Researcher: How does a small helical binder cover a site where greasy side chains lie among charged ones and exposed backbone? The target is a transcriptional repressor from Paenibacillus, possibly just one domain of it, and the minibinder has 80 residues.

Target sequence: MAMELDMALDKLKSTGVRMTPQRYAILSFLLQSMTHPTADEIYRALADRFPSMSVATVYNNLKVFIEAGLVRELTYGDDSSRFDADMSEHYHAICEHCGTIADFEFPPLTEIEVAAATHTGFQVHGHRMEVYGICSACAKRVSH

Starting binder: RLTAEETREESVLLFKMVMEMEGDERRRVWRLLDAHFAQYDENMSDEEYVEALASFFAAFPDIRAAHREYLRREREAAAQ

The predicted pose of the binder on its target:
């Protein structure tokens, strides 16, 4: 079940992010999206409503959400970054054959952060994890 | 005069109301909001943010009136 906009807006209260019309529209689009769009895809979806919007302003607004912990940036290879509204504890699996990105739920891997802090002396503030493999559709094609 | 936090809350309620509008009116109001907020830096101060919302409602009293009616209806629905 997708994270509702109301829950995301409650998290925003704690972040202090100033909600502008463009920021509201970008966050709402991401929360309703079943995909992980690029900044250009977000721009194209919203540009008709927001004549003052540019791809650059989309990037700037996404950075604000990333810094606030509301959005996650996903990068694979040389592809443009994709964005996910990180309102829940979930991770990503990437198909090495077709590039499909799938969400999966798993308890946060907080022990890795503790281990990193112990070994490096860093004040650790978070982690990012992806797994890689072959999606079911690609696995069927490969097995034939 | 609202605080920055009250302004954020009021802005969110305004944008929720606009998302519930139909077709052409929704597009019109979003366009007005976009043009108005484009006058401000993305990293505007709390003082600028408070002014941005206040000046929008001052410039568009029809939208302010619709927003007040929206809030009244929401309070009545919550009380039932």

Modeller: The structures and binding effects here are computed predictions, with no measurement behind them. At the start, binder F15, W30, L33 and F37 gather around a patch formed by target M19, T20, P21 and Y24. Nearby, binder D34 hydrogen-bonds to target Q22 and S52, while binder K16 and D46 form salt bridges with target D6 and R18, respectively.

Researcher: What does F37->W do in the binder's second helix?

Modeller: It is predicted to improve binding, and this variant becomes the best design so far. Both rings rest on target T20 and P21, so the larger indole may simply cover them more fully. Elsewhere, binder R27 gains a salt bridge with target D48, and binder R8 reaches target L9 and L12.

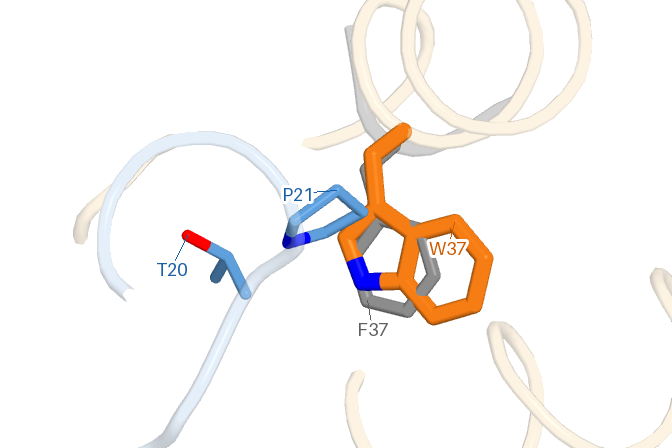
F37->W, with the old side chain in gray, the new one in orange, and target T20 and P21 in blue. In every panel, a dashed line is a polar contact in that particular model; the text follows the consensus of the predictions, so the two can differ.

Researcher: And R8->Q + E9->D + Y49->H, in the first and third helices?

Modeller: Predicted affinity is about the same, so none is kept. Binder Q8 moves from target L12 and K13 toward R18 and M19, and binder D9 preserves the salt bridge with target K13. Binder H49 still touches target R18 but loses tyrosine's hydrogen bond to the target M19 backbone.

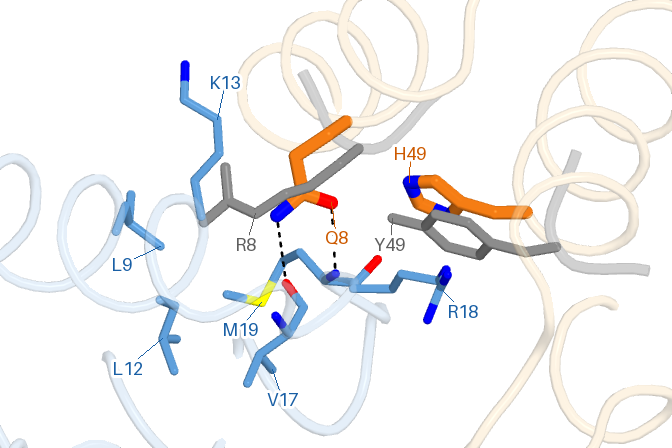
R8->Q and Y49->H with target L12, K13, R18 and M19.

Researcher: What about R8->Q alone?

Modeller: It ranks level with the best design so far, and arginine stays. Arginine hydrogen-bonds to the target backbone at L9 and V17, glutamine at V17 and M19. One polar arrangement seems to stand in for the other.

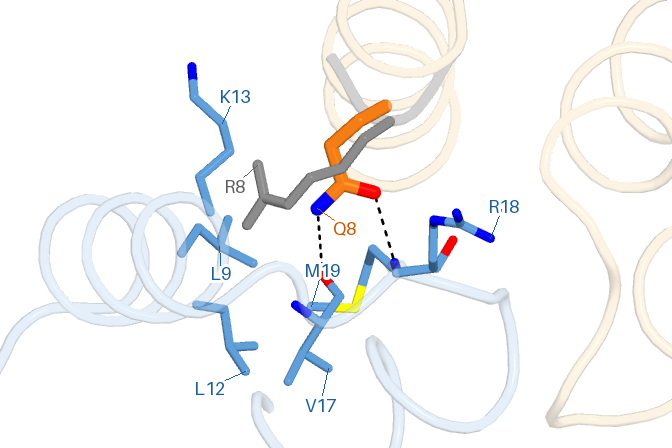
R8->Q with target L9, V17 and M19.

Researcher: How does K16->Y + W30->M + N43->W fare, across the first two helices and a loop?

Modeller: Predicted affinity falls sharply, and the variant is dropped. Binder Y16 loses the salt bridge to target D6. Where binder W30 lies against target P21, Y24, R49 and F50, methionine reaches only Y24. Binder W43 finds target N60, N61 and V64, and the whole binder shifts. Losing the broad indole is a plausible cause, though this variant cannot separate the replacements.

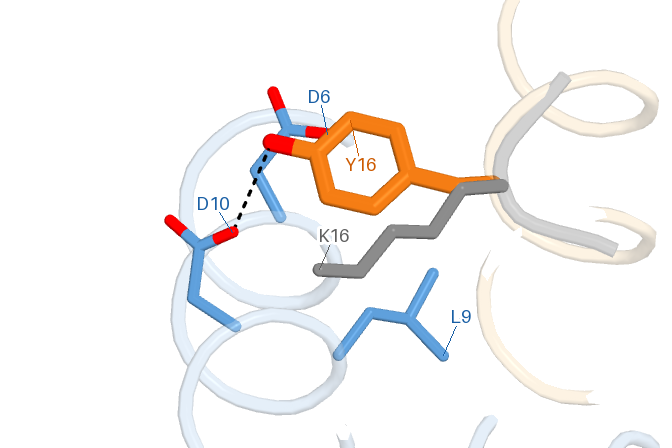
K16->Y with target D6, L9 and D10, the old binder laid onto the new pose.

Researcher: What happens with Y49->H by itself?

Modeller: It is predicted to impair binding, so tyrosine stays. Here histidine keeps both the contact with target R18 and the bond to the target M19 backbone, while binder R8 loses its hold on target L9, L12 and K13. The local contacts do not explain the decline, and the same replacement shows no net cost alongside R8->Q + E9->D.

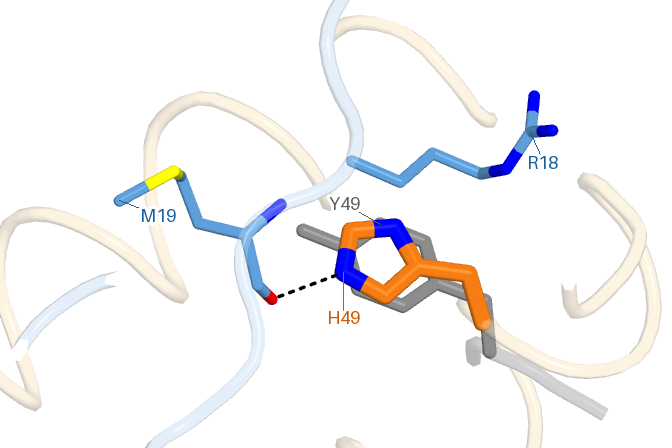
Y49->H with target R18 and M19.

Researcher: And D46->E, in the third helix?

Modeller: This variant ranks worse and is set aside. The charge is unchanged, but the longer glutamate only grazes target R18, where aspartate forms a salt bridge. Other contacts also disappear, including the bridge from binder R27 to target D48, so the cost may not arise at position 46 itself.

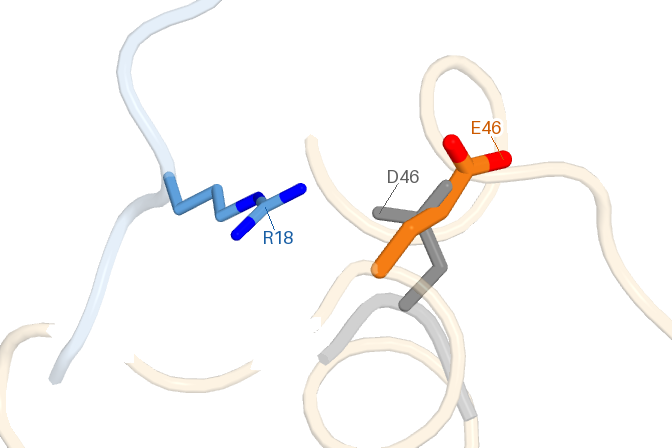
D46->E with target R18.

Researcher: What about R8->F + M19->E, both in the first helix, together with D46->E?

Modeller: Predicted affinity rises, and all three pass into the best design so far. Binder F8 trades arginine's hydrogen bonds for a place among target L9, L12, K13, V17 and M19, a largely nonpolar surface suited to a phenyl ring. Binder position 19 leaves target Y24 and, as glutamate, pairs with target R49. Binder E46 again loses its bridge, so the gain probably comes from one or both of the other replacements.

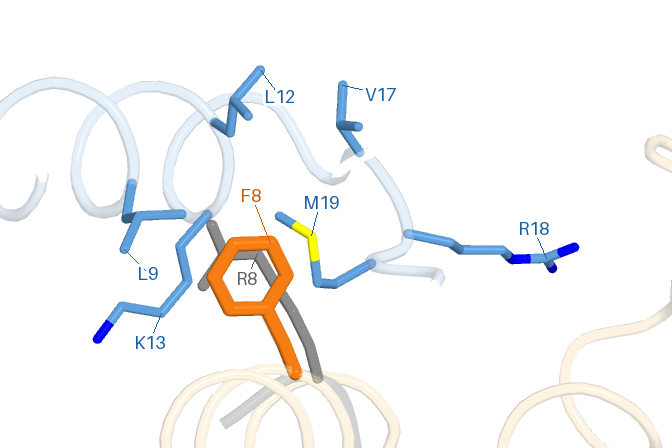
R8->F with target L9, L12, K13, V17 and M19.

Researcher: What follows from S11->I + F15->Y + R27->W, in the first two helices?

Modeller: The combination is predicted to diminish binding and is discarded. Binder I11 touches target M19 as serine does, and binder Y15 retains the ring's contacts while adding a hydrogen bond to that methionine's backbone. Binder W27 gives up the bridge with target D48 to lean on R49. Burying a hydroxyl or crowding the patch might outweigh the new bond, but no replacement is isolated.

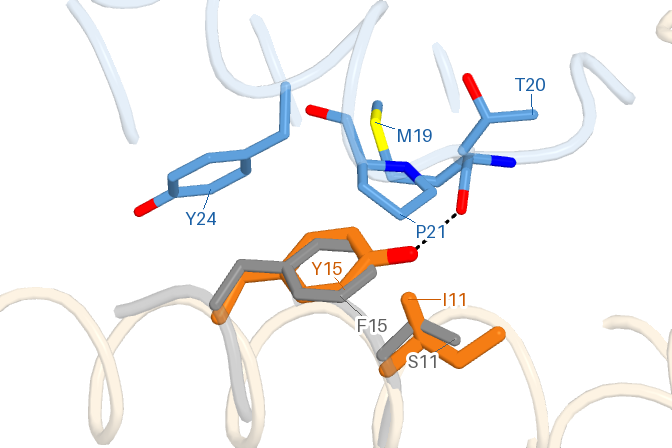
F15->Y and S11->I with target M19, T20, P21 and Y24.

Researcher: And F15->Q + E19->L + D34->S, in the same helices?

Modeller: It ranks far worse, and nothing carries forward. Binder Q15 no longer reaches target M19 or T20, and binder L19 exchanges the bridge with target R49 for contact with Y24. Binder S34 lacks aspartate's hydrogen bonds to target Q22 and S52. Nonpolar cover, charge pairing and hydrogen bonding are lost together, and any of them could matter.

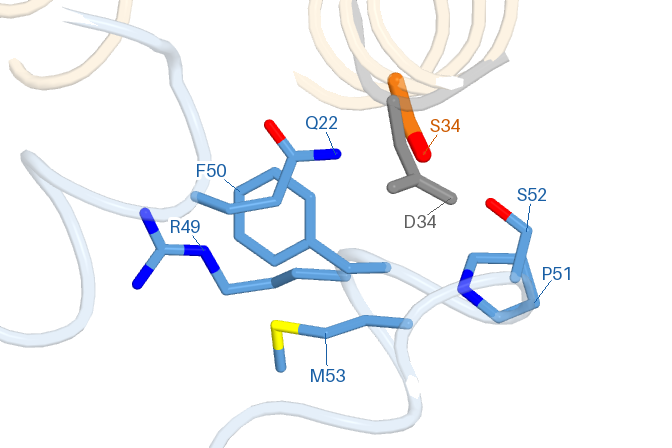
D34->S with target Q22, F50, P51 and S52.

Researcher: How does R27->N do in the second helix?

Modeller: Predicted affinity hardly moves, and arginine is retained. Asparagine loses the salt bridge with target D48 and settles against R49, which suggests that this bridge is dispensable.

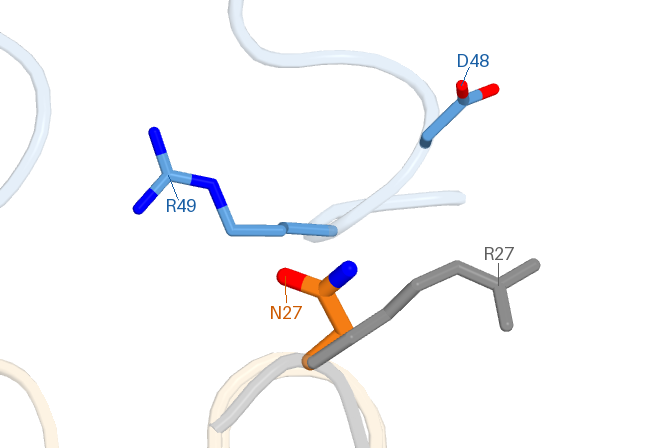
R27->N with target D48 and R49.

Researcher: What does the reversal E46->D do?

Modeller: The ranking is essentially unchanged, so glutamate remains. Aspartate restores the bridge with target R18, which binder F8 and M44 now also touch. The earlier preference for aspartate therefore seems to depend on the rest of the binder.

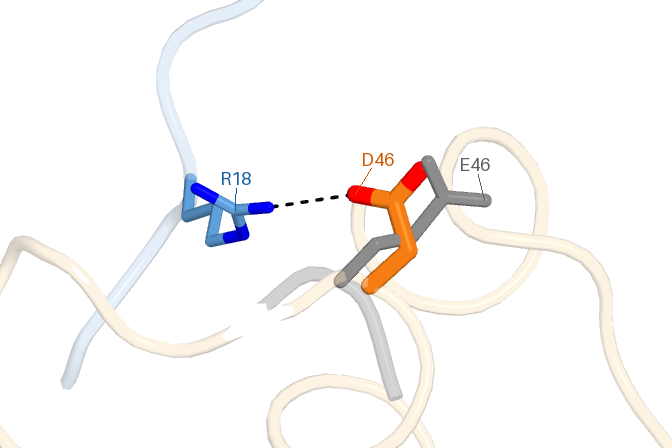
E46->D with target R18.

Researcher: And F8->Y + E19->D + E42->Q, in the first helix and the loop?

Modeller: Predicted affinity holds steady, and the variant is not adopted. Binder Y8 keeps most of the ring's contacts and hydrogen-bonds to the target backbone at L9 and K13. Binder D19 still pairs with target R49, while binder Q42 only skims the surface. The main chemistry appears preserved.

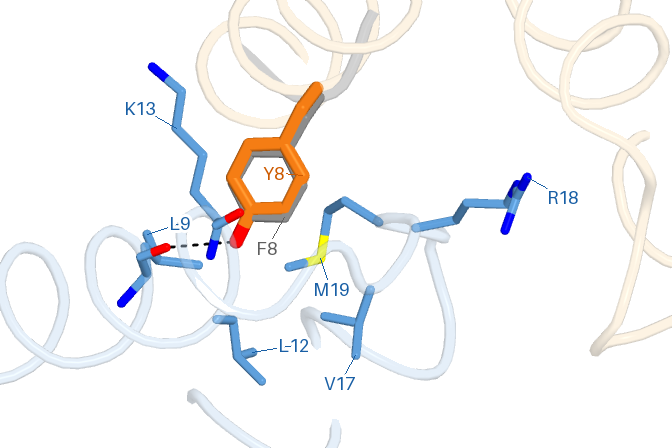
F8->Y with target L9, L12, K13, V17 and M19.

Researcher: What about R31->L + E42->D + E46->L, running from the second helix to the third?

Modeller: It ranks about the same, leaving the best design so far in place. Binder L31 keeps contact with target P51 but loses arginine's salt bridge and backbone hydrogen bond with target D48. Binder D42 gains a bridge to target R23, and binder L46 scarcely meets target R18. The gain may offset the losses, or each may matter little.

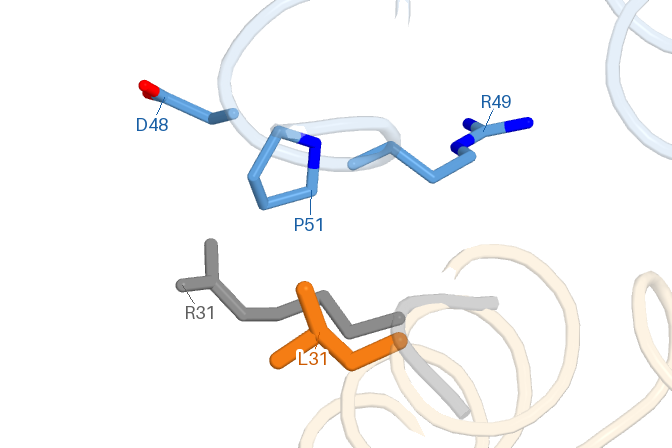
R31->L with target D48, R49 and P51.

Researcher: And E5->D, early in the first helix?

Modeller: No real change in binding is predicted, so glutamate stays. Either acid rests against target K13, and side-chain length seems unimportant here.

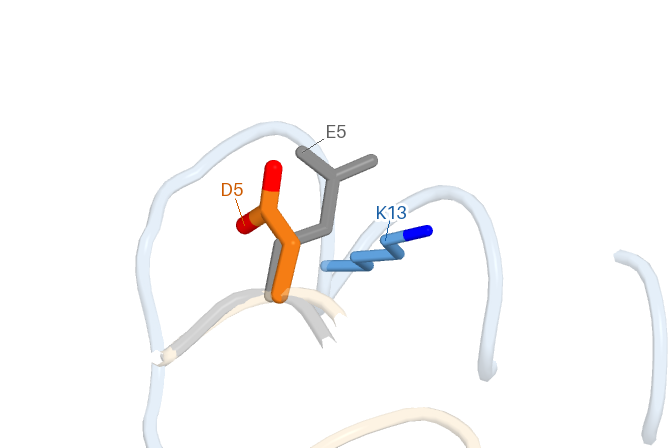
E5->D with target K13.

Researcher: How does K16->Y fare without other replacements?

Modeller: It ranks on a par with lysine and is not kept. Tyrosine turns the salt bridge with target D6 into a hydrogen bond and lies along target L5, L9 and Y24. That points toward W30->M or N43->W in the earlier steep fall, although the surrounding binder now differs.

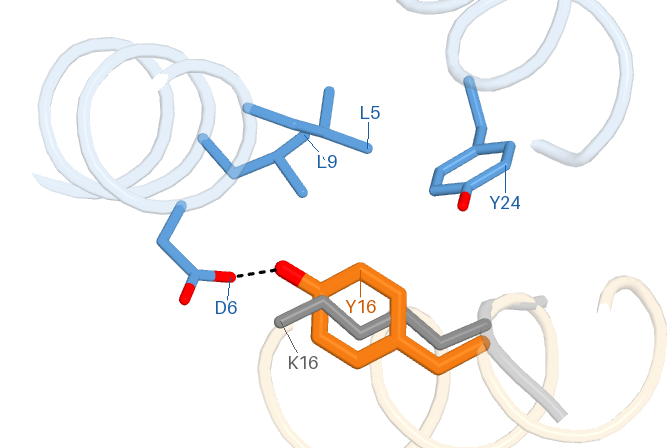
K16->Y with target L5, D6, L9 and Y24.

Researcher: What about W37->Y + M44->I + E46->D, in and around the loop?

Modeller: Predicted affinity stays roughly where it is, and none is carried forward. Binder Y37 still covers target T20 and P21, and binder D46 regains its bridge to target R18. Binder I44 keeps the hydrogen bond to that arginine, presumably because the bond uses the binder's backbone.

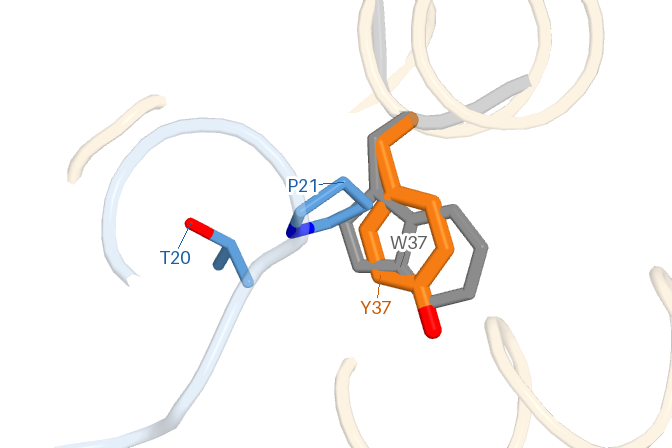
W37->Y with target T20 and P21.

Researcher: And F8->Y + S11->A + A66->L, in the first and fourth helices?

Modeller: This variant ranks much the same and is left aside. Binder Y8 again combines ring contacts with bonds to the target backbone. Binder A11 largely withdraws from target M19, and binder position 66 makes no lasting contact as either residue.

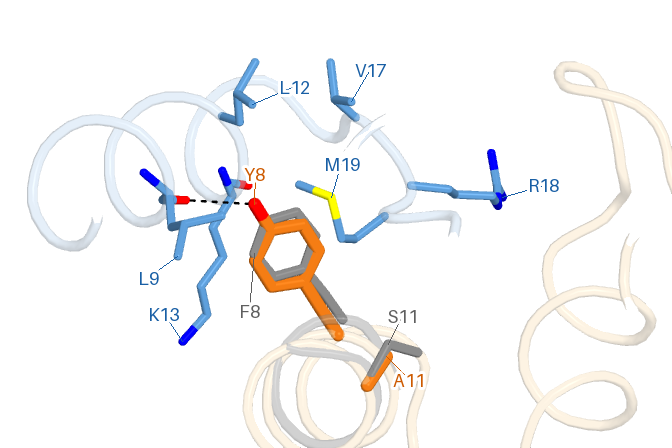
F8->Y and S11->A with target L9, K13, V17 and M19.

Researcher: Which design is best overall?

Modeller: The one carrying R8->F + M19->E + F37->W + D46->E. It ranks far better than the start, and its interface is predicted with confidence.

Final binder: RLTAEETFEESVLLFKMVEEMEGDERRRVWRLLDAHWAQYDENMSEEEYVEALASFFAAFPDIRAAHREYLRREREAAAQ

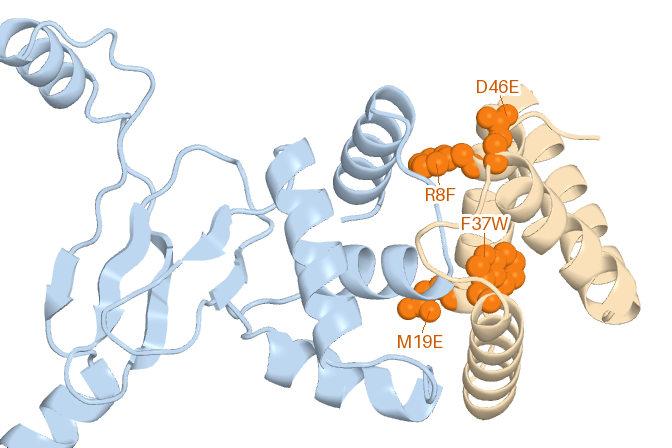
The final complex, with the target in pale blue, the binder in pale orange, and side chains that differ from the start as orange spheres.

Researcher: So what does this target want from a binder?

Modeller: The predictions favor an aromatic core bordered by polar partners. Binder position 8 suits phenylalanine or tyrosine against target L12, V17 and M19. At binder position 37, over target T20 and P21, tryptophan is the only gain isolated by a single replacement, though tyrosine is tolerated in combination.

They also favor keeping binder F15 and W30 over target P21 and Y24, binder D34 beside target Q22 and S52, and an acid at binder position 19 facing target R49, all inferred from combined replacements. Tyrosine is the safer choice at binder position 49, against target R18.

Binder positions 5, 16 and 27 each accept an alternative, and the effect of position 46 depends on context, so a salt bridge alone is a poor guide to predicted affinity. The changes to avoid are those that shrink the central aromatic side chains while also disturbing the polar contacts around them.